Varying an antibody Fv against ribosomal protein uL18

The antibody covers a mostly helical surface of large ribosomal subunit protein uL18 from Candidatus Saccharibacteria, where small alanines and aromatic residues lie among charged side chains. All structures and binding outcomes here are computed predictions, with no experiment behind them.

Target: MNSLKKKIHNSNLRKNRVRAKISGTPERPRLSARISNLHVSAQIIDDTTHQTIASVTTVGQKTAKGNLTEKATWVGNEIAKKAKANKVKQVAFDRGDKKYHGRIKALADAARAGGLEF

Starting Fv: VH: EVQLVQSGAEVKKPGESLKISCKGSGYLSLSLSIAWVRQMPGKGLEWMGMIFVYFGTPRYSPSFQGQVTISADKSITTAYLQWSSLKASDTAMYYCARDDISKDIPFDYWGQGTLVTVSS VL: DIVMTQTPLSSPVTLGQPASISCRSSQSLLDIFDNNRLSWLQQRPGQPPRLLIYRASNRASGVPDRFSGSGAGTDFTLKISRVEAEDVGVYYCMQLRSAPYTFGGGTKVEIK

Co-folded model of the target and the binder:
Amino acid sequence: MNSLKKKIHNSNLRKNRVRAKISGTPERPRLSARISNLHVSAQIIDDTTHQTIASVTTVGQKTAKGNLTEKATWVGNEIAKKAKANKVKQVAFDRGDKKYHGRIKALADAARAGGLEF
Amino acid sequence: EVQLVQSGAEVKKPGESLKISCKGSGYLSLSLSIAWVRQMPGKGLEWMGMIFVYFGTPRYSPSFQGQVTISADKSITTAYLQWSSLKASDTAMYYCARDDISKDIPFDYWGQGTLVTVSS
Amino acid sequence: DIVMTQTPLSSPVTLGQPASISCRSSQSLLDIFDNNRLSWLQQRPGQPPRLLIYRASNRASGVPDRFSGSGAGTDFTLKISRVEAEDVGVYYCMQLRSAPYTFGGGTKVEIK
Repeated sequence: MNSLKKKIHNSNLRKNRVRAKISGTPERPRLSARISNLHVSAQIIDDTTHQTIASVTTVGQKTAKGNLTEKATWVGNEIAKKAKANKVKQVAFDRGDKKYHGRIKALADAARAGGLEF
Repeated sequence: EVQLVQSGAEVKKPGESLKISCKGSGYLSLSLSIAWVRQMPGKGLEWMGMIFVYFGTPRYSPSFQGQVTISADKSITTAYLQWSSLKASDTAMYYCARDDISKDIPFDYWGQGTLVTVSS
Repeated sequence: DIVMTQTPLSSPVTLGQPASISCRSSQSLLDIFDNNRLSWLQQRPGQPPRLLIYRASNRASGVPDRFSGSGAGTDFTLKISRVEAEDVGVYYCMQLRSAPYTFGGGTKVEIK
């Protein structure tokens, strides 16, 4: 087996493991977060209908100040508020392949404090 | 340096209202979360709920939902615990505690406690 | 609700000897980020609670190294390697895995 084929195969196994653990339903939709160099966003998604139930972004937000950790905190709180308004209590948090660290943890912690369960 | 300073002891009669406070010192951050914890005389600790002071979003233990109101005034970095009608069974020590939003170091600072005595 | 069960209820200990406190949860405290969401608190007589250990094994600032936490999942232990007079008080475990956050019933450590 050549090294390139093994590398590609192992990458696909990692992606499949993540997808298998985190899939949104109407009763427990997926909370997905994205962190760029300047901004944080989050979505709550029903994967059975491919519809976004709620969305928050720091792009264009005057009140979302500070470093990325503080922005993630704001996003976590705001997505929890919108989840409550849409009668969503339980979510499947999707951190992707990234380890739970700083900014993603801040978003998740704020969302839990705001009433989301995961 | 963070300090949580609670309002003073209260002696009340059943049916009276009460609002006690927990004031944080230092800068108000988006991560400041204050939890309320009850300790009945001679008993253990009970988590009543919490609030993000900046955002004003409370969360309650089911045992306390509808029994108390947790609120905040971010302009003075203060959380409140409030009863509309006290019962004798509300006699307890009430603590506030910081629940670090990152959850790396939760409950790292505690207030001194507010003793509430409700007797007829 | 996650039920937290502490043993023993009382731990009388000779000065300088070790003490060990057990805490068991009705559900795993391991979250999806691989953190065990368990804290240990100390409450000295007449004082508010004080954080000793967070995430099962991390000592809070200012906590002497004679205090250590261990365990994972549903079984956790607080150890005091050499009990000192200032260690008298009640010790609580607390889960922060799922709201409502819940405490163990407490363990009274006292000098015999």

Numbering runs sequentially along each chain. Antibody residues are marked VH or VL, and unmarked residues belong to the target. Each candidate is compared with its parent sequence, the best design so far.

Predicted affinity following VH R59I/VL N35E turns out higher. In CDR-H2, the arginine lay against G115, whereas isoleucine covers the small residues A113 and G114. In CDR-L1, glutamate turns a glancing contact with K105 into a salt bridge. The backbone of VH L30 also gains a hydrogen bond to E70. Either mutation could be responsible, and both are carried forward.

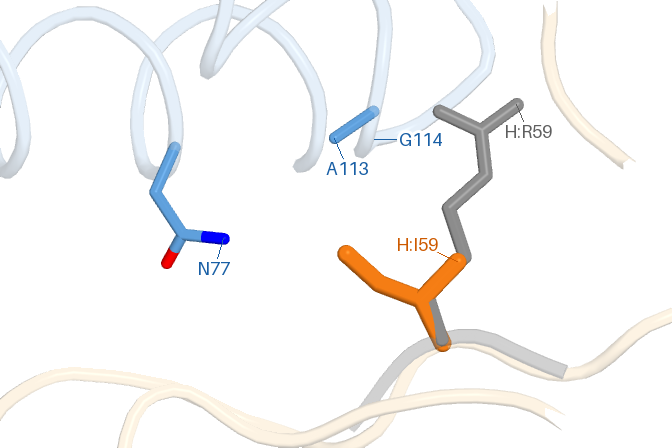
VH R59I near N77, A113 and G114, with the old binder laid onto the new pose, the old side chain gray, the new one orange and target residues blue. Each close-up shows one of several predicted models, with close polar atoms joined by dashes; the text goes by what most predictions agree on, which may be fewer bonds.

VH L30I is flagged for a large predicted loss of affinity. Both isomers touch K65 and E70 from CDR-H1, but the backbone hydrogen bond to E70 disappears. Isoleucine branches closer to the main chain, which may distort the loop.

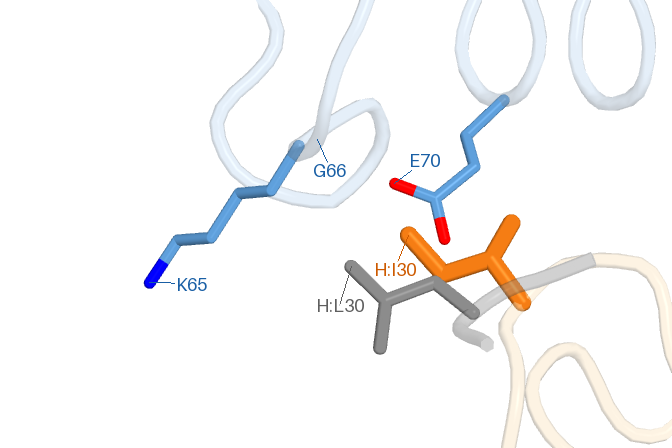
VH L30I beside K65, G66 and E70.

In the VH S102N/VL Y101I candidate, modelled recognition is far poorer than in the parent sequence. The original residues, in CDR-H3 and CDR-L3, only graze T69 and A113 respectively. The candidate cannot be placed reliably, and those light contacts do not explain why.

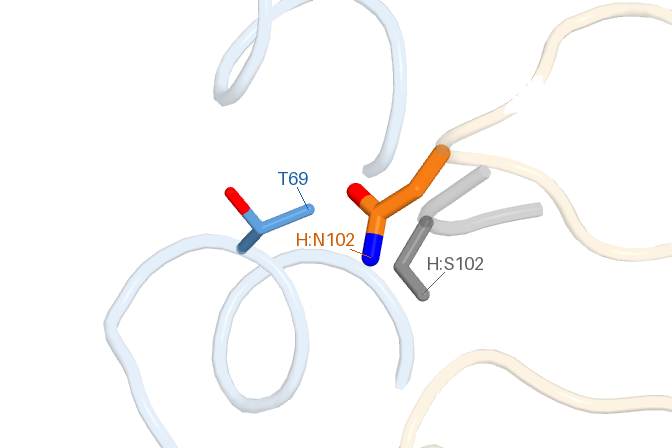
VH S102N beside T69.

For VH I34F/F107K, we'd expect binding on par with the parent sequence. Neither position holds a steady target contact before or after, which may be why such different side chains are tolerated. The mutations are not kept.

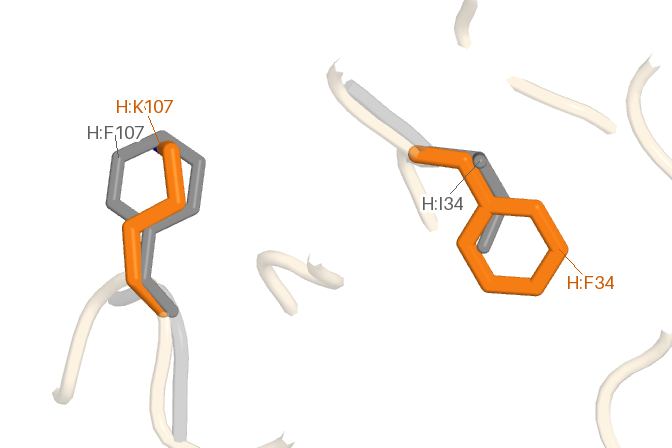
VH I34F/F107K, with no target residue close enough to draw.

Computed affinity after VL R97L is far lower. Leucine rests on R112 and removes a close pairing of positive charges, but it cannot make the arginine's hydrogen bond to the F118 backbone. That bond appears to outweigh the repulsion.

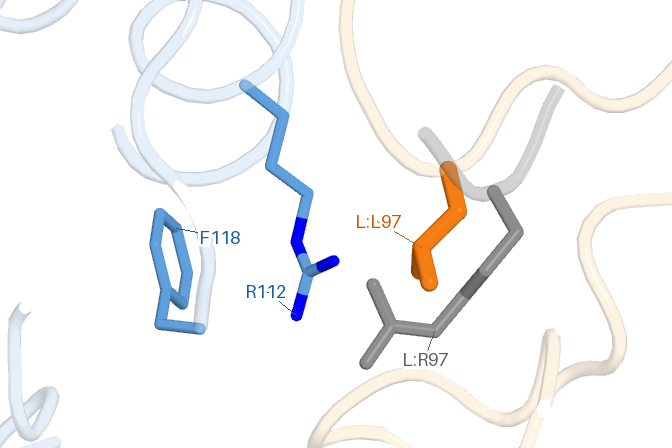
VL R97L with R112 and F118.

The prediction flags VL F33W/S98D as a large affinity loss. In the parent sequence, VL F33 nestles among R95, H101, I104, K105 and A108, while VL S98 brushes R112. No dependable pose emerges afterward. Tryptophan may be too bulky, though the aspartate could also be at fault.

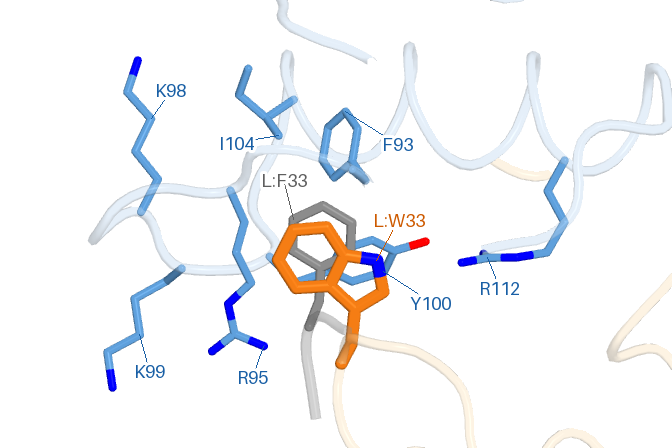
VL F33W with F93, R95, I104 and R112.

With VH D104Q/VL E35K, predicted recognition is much poorer. Both acidic residues formed salt bridges with K105, and now one is neutral and the other positive. The new geometry is uncertain, but losing charge complementarity is a plausible cause.

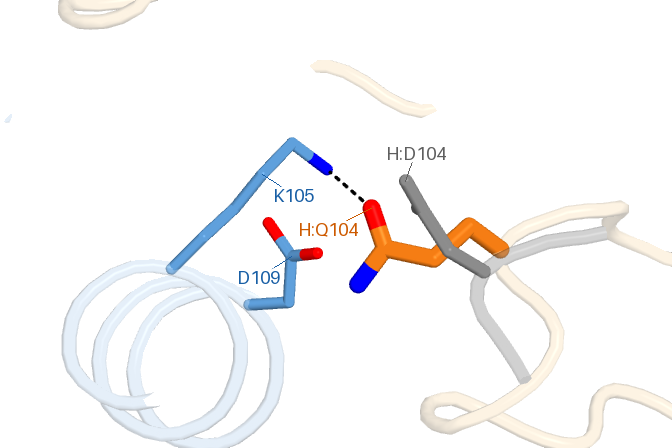
VH D104Q near K105 and D109.

We'd expect VL F33E/R37Y to bind far more weakly. It replaces a well-packed ring with a charge and removes the arginine that pairs with D109. Either could be costly, and the modelled complex is too uncertain to show new contacts.

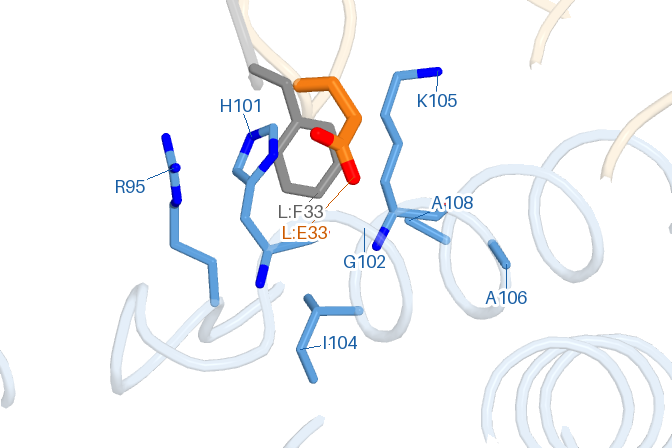
VL F33E laid onto the earlier design's pose, near R95, H101, I104 and A108.

Predicted affinity following VH D104L/VL I32Y drops steeply. Leucine cannot keep the salt bridge to K105, and tyrosine may crowd the spot where VL I32 meets F93 and F118. Without a trustworthy pose, both explanations remain tentative.

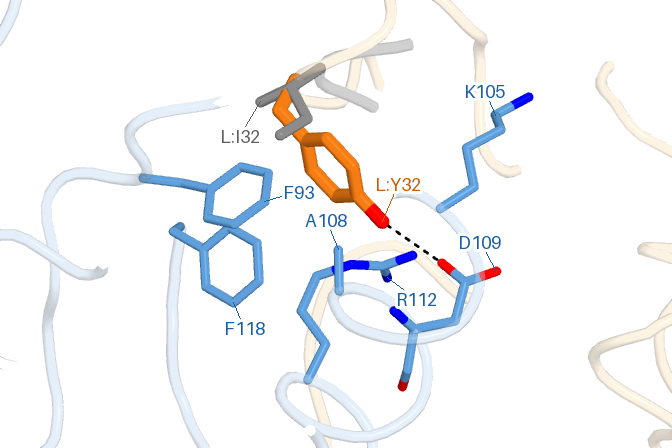
VL I32Y with F93, R112 and F118.

VH S33I/F52M is flagged for a predicted affinity gain. Isoleucine just reaches A113, where serine had no stable contact, and methionine keeps the ring's contacts with T73, N77 and A110. Nearby, VH S31 gains a hydrogen bond to T73. The flexible methionine and larger isoleucine may fit better together, though the contacts single out neither. This becomes the parent sequence.

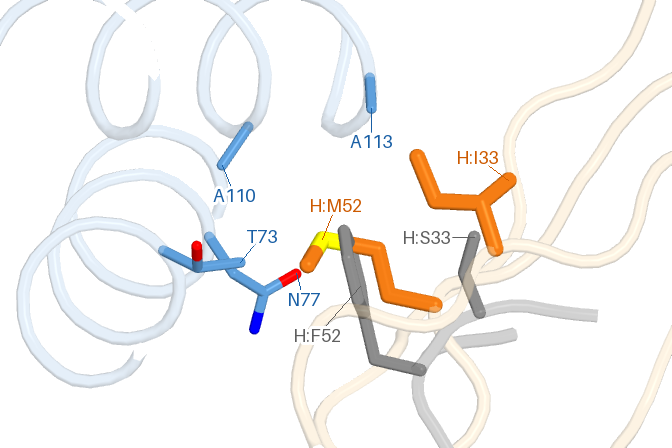
VH S33I/F52M with T73, N77, A110 and A113.

In the VH I101Y/VL R37K candidate, computed recognition is poorer. Tyrosine retains contact with A106, D109 and A110 and adds T73, while lysine preserves the salt bridge to D109. The contacts do not account for the decline.

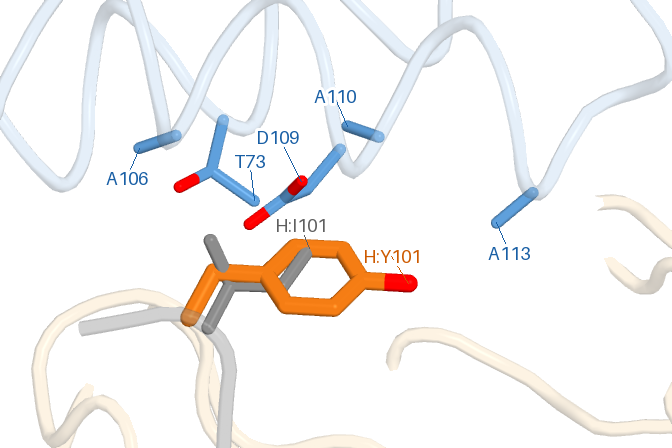
VH I101Y against T73, A106, D109 and A110.

For VH I59R, expected binding is about the same as the parent's. The restored arginine trades packing against A113 and G114 for contact with G115 and a hydrogen bond to the R112 backbone. This hints that VL N35E mattered in the first candidate, although the surrounding sequence has since changed. Isoleucine stays.

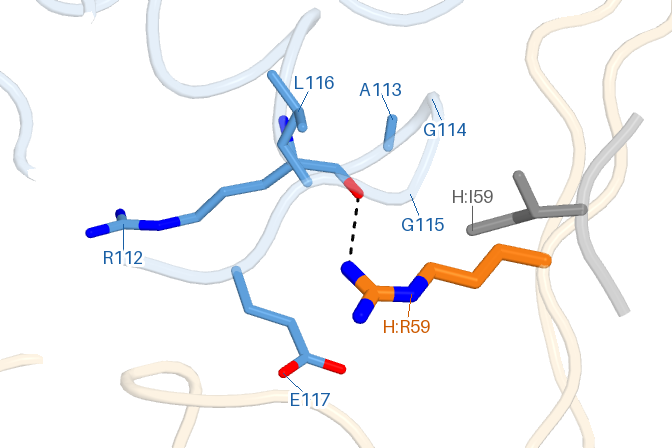
VH I59R near R112, A113, G114 and G115.

Modelled affinity following VH S102W turns out higher. Serine hardly reached T69, whereas tryptophan lies against T69 and E70 and hydrogen-bonds to T73. Its broad ring and polar NH seem to suit this helix, enough to offset the lost salt bridges from VL E35 to K105 and from VL R37 to D109. The mutation joins the parent sequence.

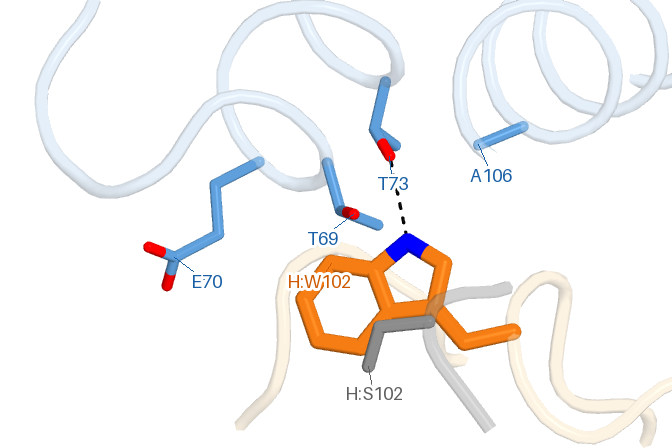
VH S102W with T69, E70, T73 and A106.

VH T57I/VL R97Q is flagged for a predicted loss of affinity. Isoleucine firms up a faint contact with K81, but glutamine only skims R112 and lacks the hydrogen bond to F118. This echoes VL R97L, although the paired mutations prevent a firm attribution.

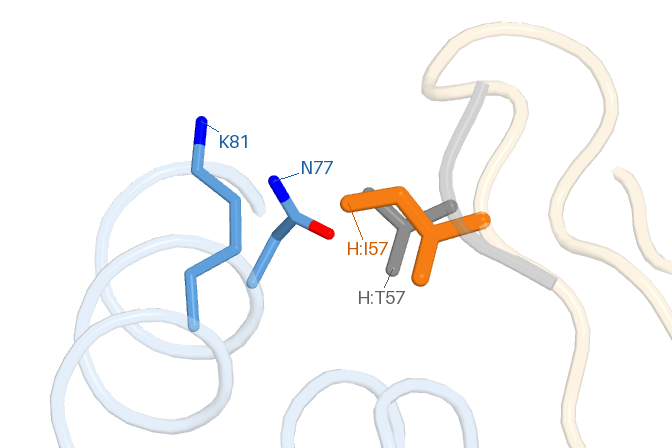
VH T57I beside N77 and K81.

With VH F55P/I101L, modelled recognition is far poorer. Phenylalanine spanned T73, W74 and N77, while proline makes only marginal contacts and may also bend CDR-H2. Leucine keeps A110 but shifts from A106 to D109. The lost aromatic packing is a plausible cause, but neither mutation is tested alone.

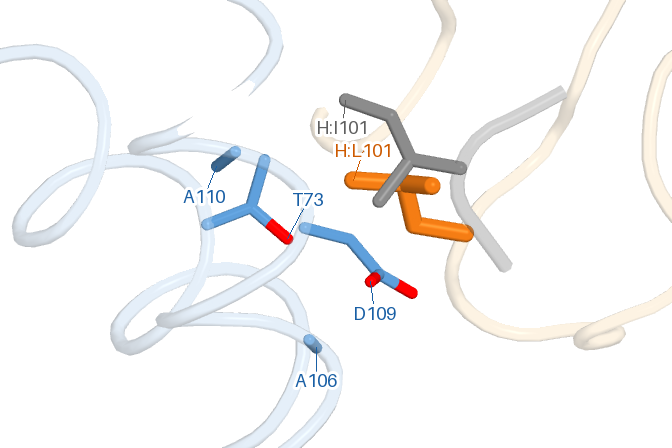
VH I101L near T73, A106, D109 and A110.

For VH F55N/VL F33Y, we'd expect much weaker binding, and the model finds no convincing placement. Asparagine removes the ring beside W74, and tyrosine adds a hydroxyl to the closely surrounded ring near I104. Both sites may prefer nonpolar side chains.

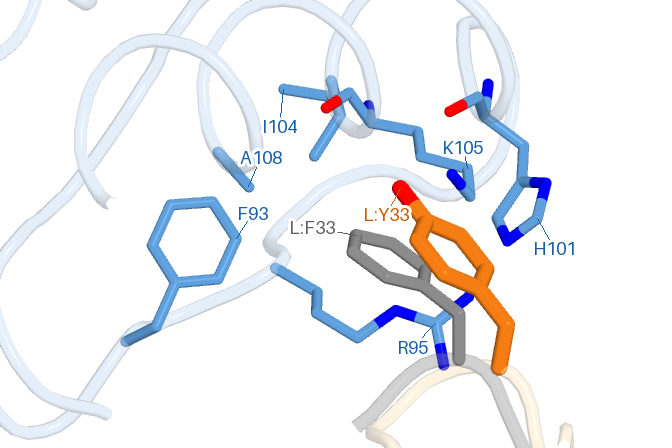
VL F33Y laid onto the earlier design's pose, among R95, H101, I104 and A108.

Predicted affinity after VH D104G/VL I32E is lower. Glycine gives up the salt bridge to K105. Glutamate keeps the isoleucine's contacts and pairs with R112, and the VL E35 and VL R37 salt bridges return. These additions may not repay the cost of a looser CDR-H3 or of a charge against F93 and F118.

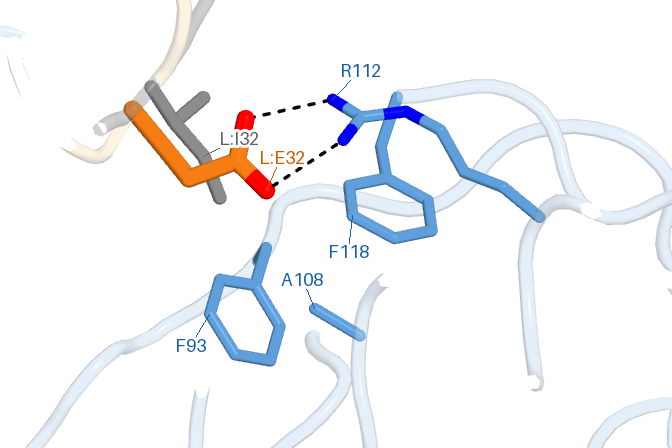
VL I32E with F93, A108, R112 and F118.

The best design overall carries VH S33I/F52M/R59I/S102W and VL N35E. Its interface is modelled with confidence, and its predicted binding is far better than that of the starting Fv.

Final Fv: VH: EVQLVQSGAEVKKPGESLKISCKGSGYLSLSLIIAWVRQMPGKGLEWMGMIMVYFGTPIYSPSFQGQVTISADKSITTAYLQWSSLKASDTAMYYCARDDIWKDIPFDYWGQGTLVTVSS VL: DIVMTQTPLSSPVTLGQPASISCRSSQSLLDIFDENRLSWLQQRPGQPPRLLIYRASNRASGVPDRFSGSGAGTDFTLKISRVEAEDVGVYYCMQLRSAPYTFGGGTKVEIK

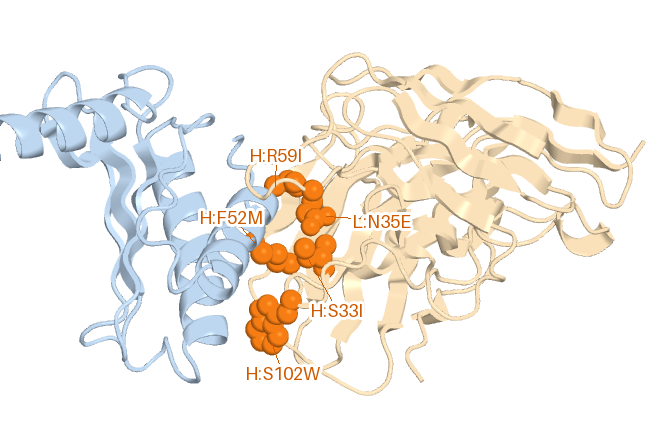
The final complex, with the target pale blue, the binder pale orange and side chains that differ from the start as orange spheres.

The predictions favor a binder that covers this target's helices with aromatic and aliphatic side chains. VH W102, the only improvement isolated as a single mutation, supplies a broad ring at T69 and E70 and a hydrogen bond to T73. VH F55 lies against W74, while VH M52 and VH I101 cover the area around A110. In CDR-L1, VL I32 meets F93 and F118, and VL F33 fits beside I104 and A108. VH position 30 prefers leucine to isoleucine, whereas VH position 59 accepts isoleucine or arginine.

They also favor acidic residues facing K105, as at VH D104, and an arginine at VL position 97 to reach the F118 backbone. Replacing that arginine, removing negative charge near K105, or altering VH F55, VH I101, VL I32 or VL F33 accompanies weaker predicted binding, though most of this evidence comes from paired mutations. Adding salt bridges at the expense of well-fitted nonpolar side chains finds no support in these predictions.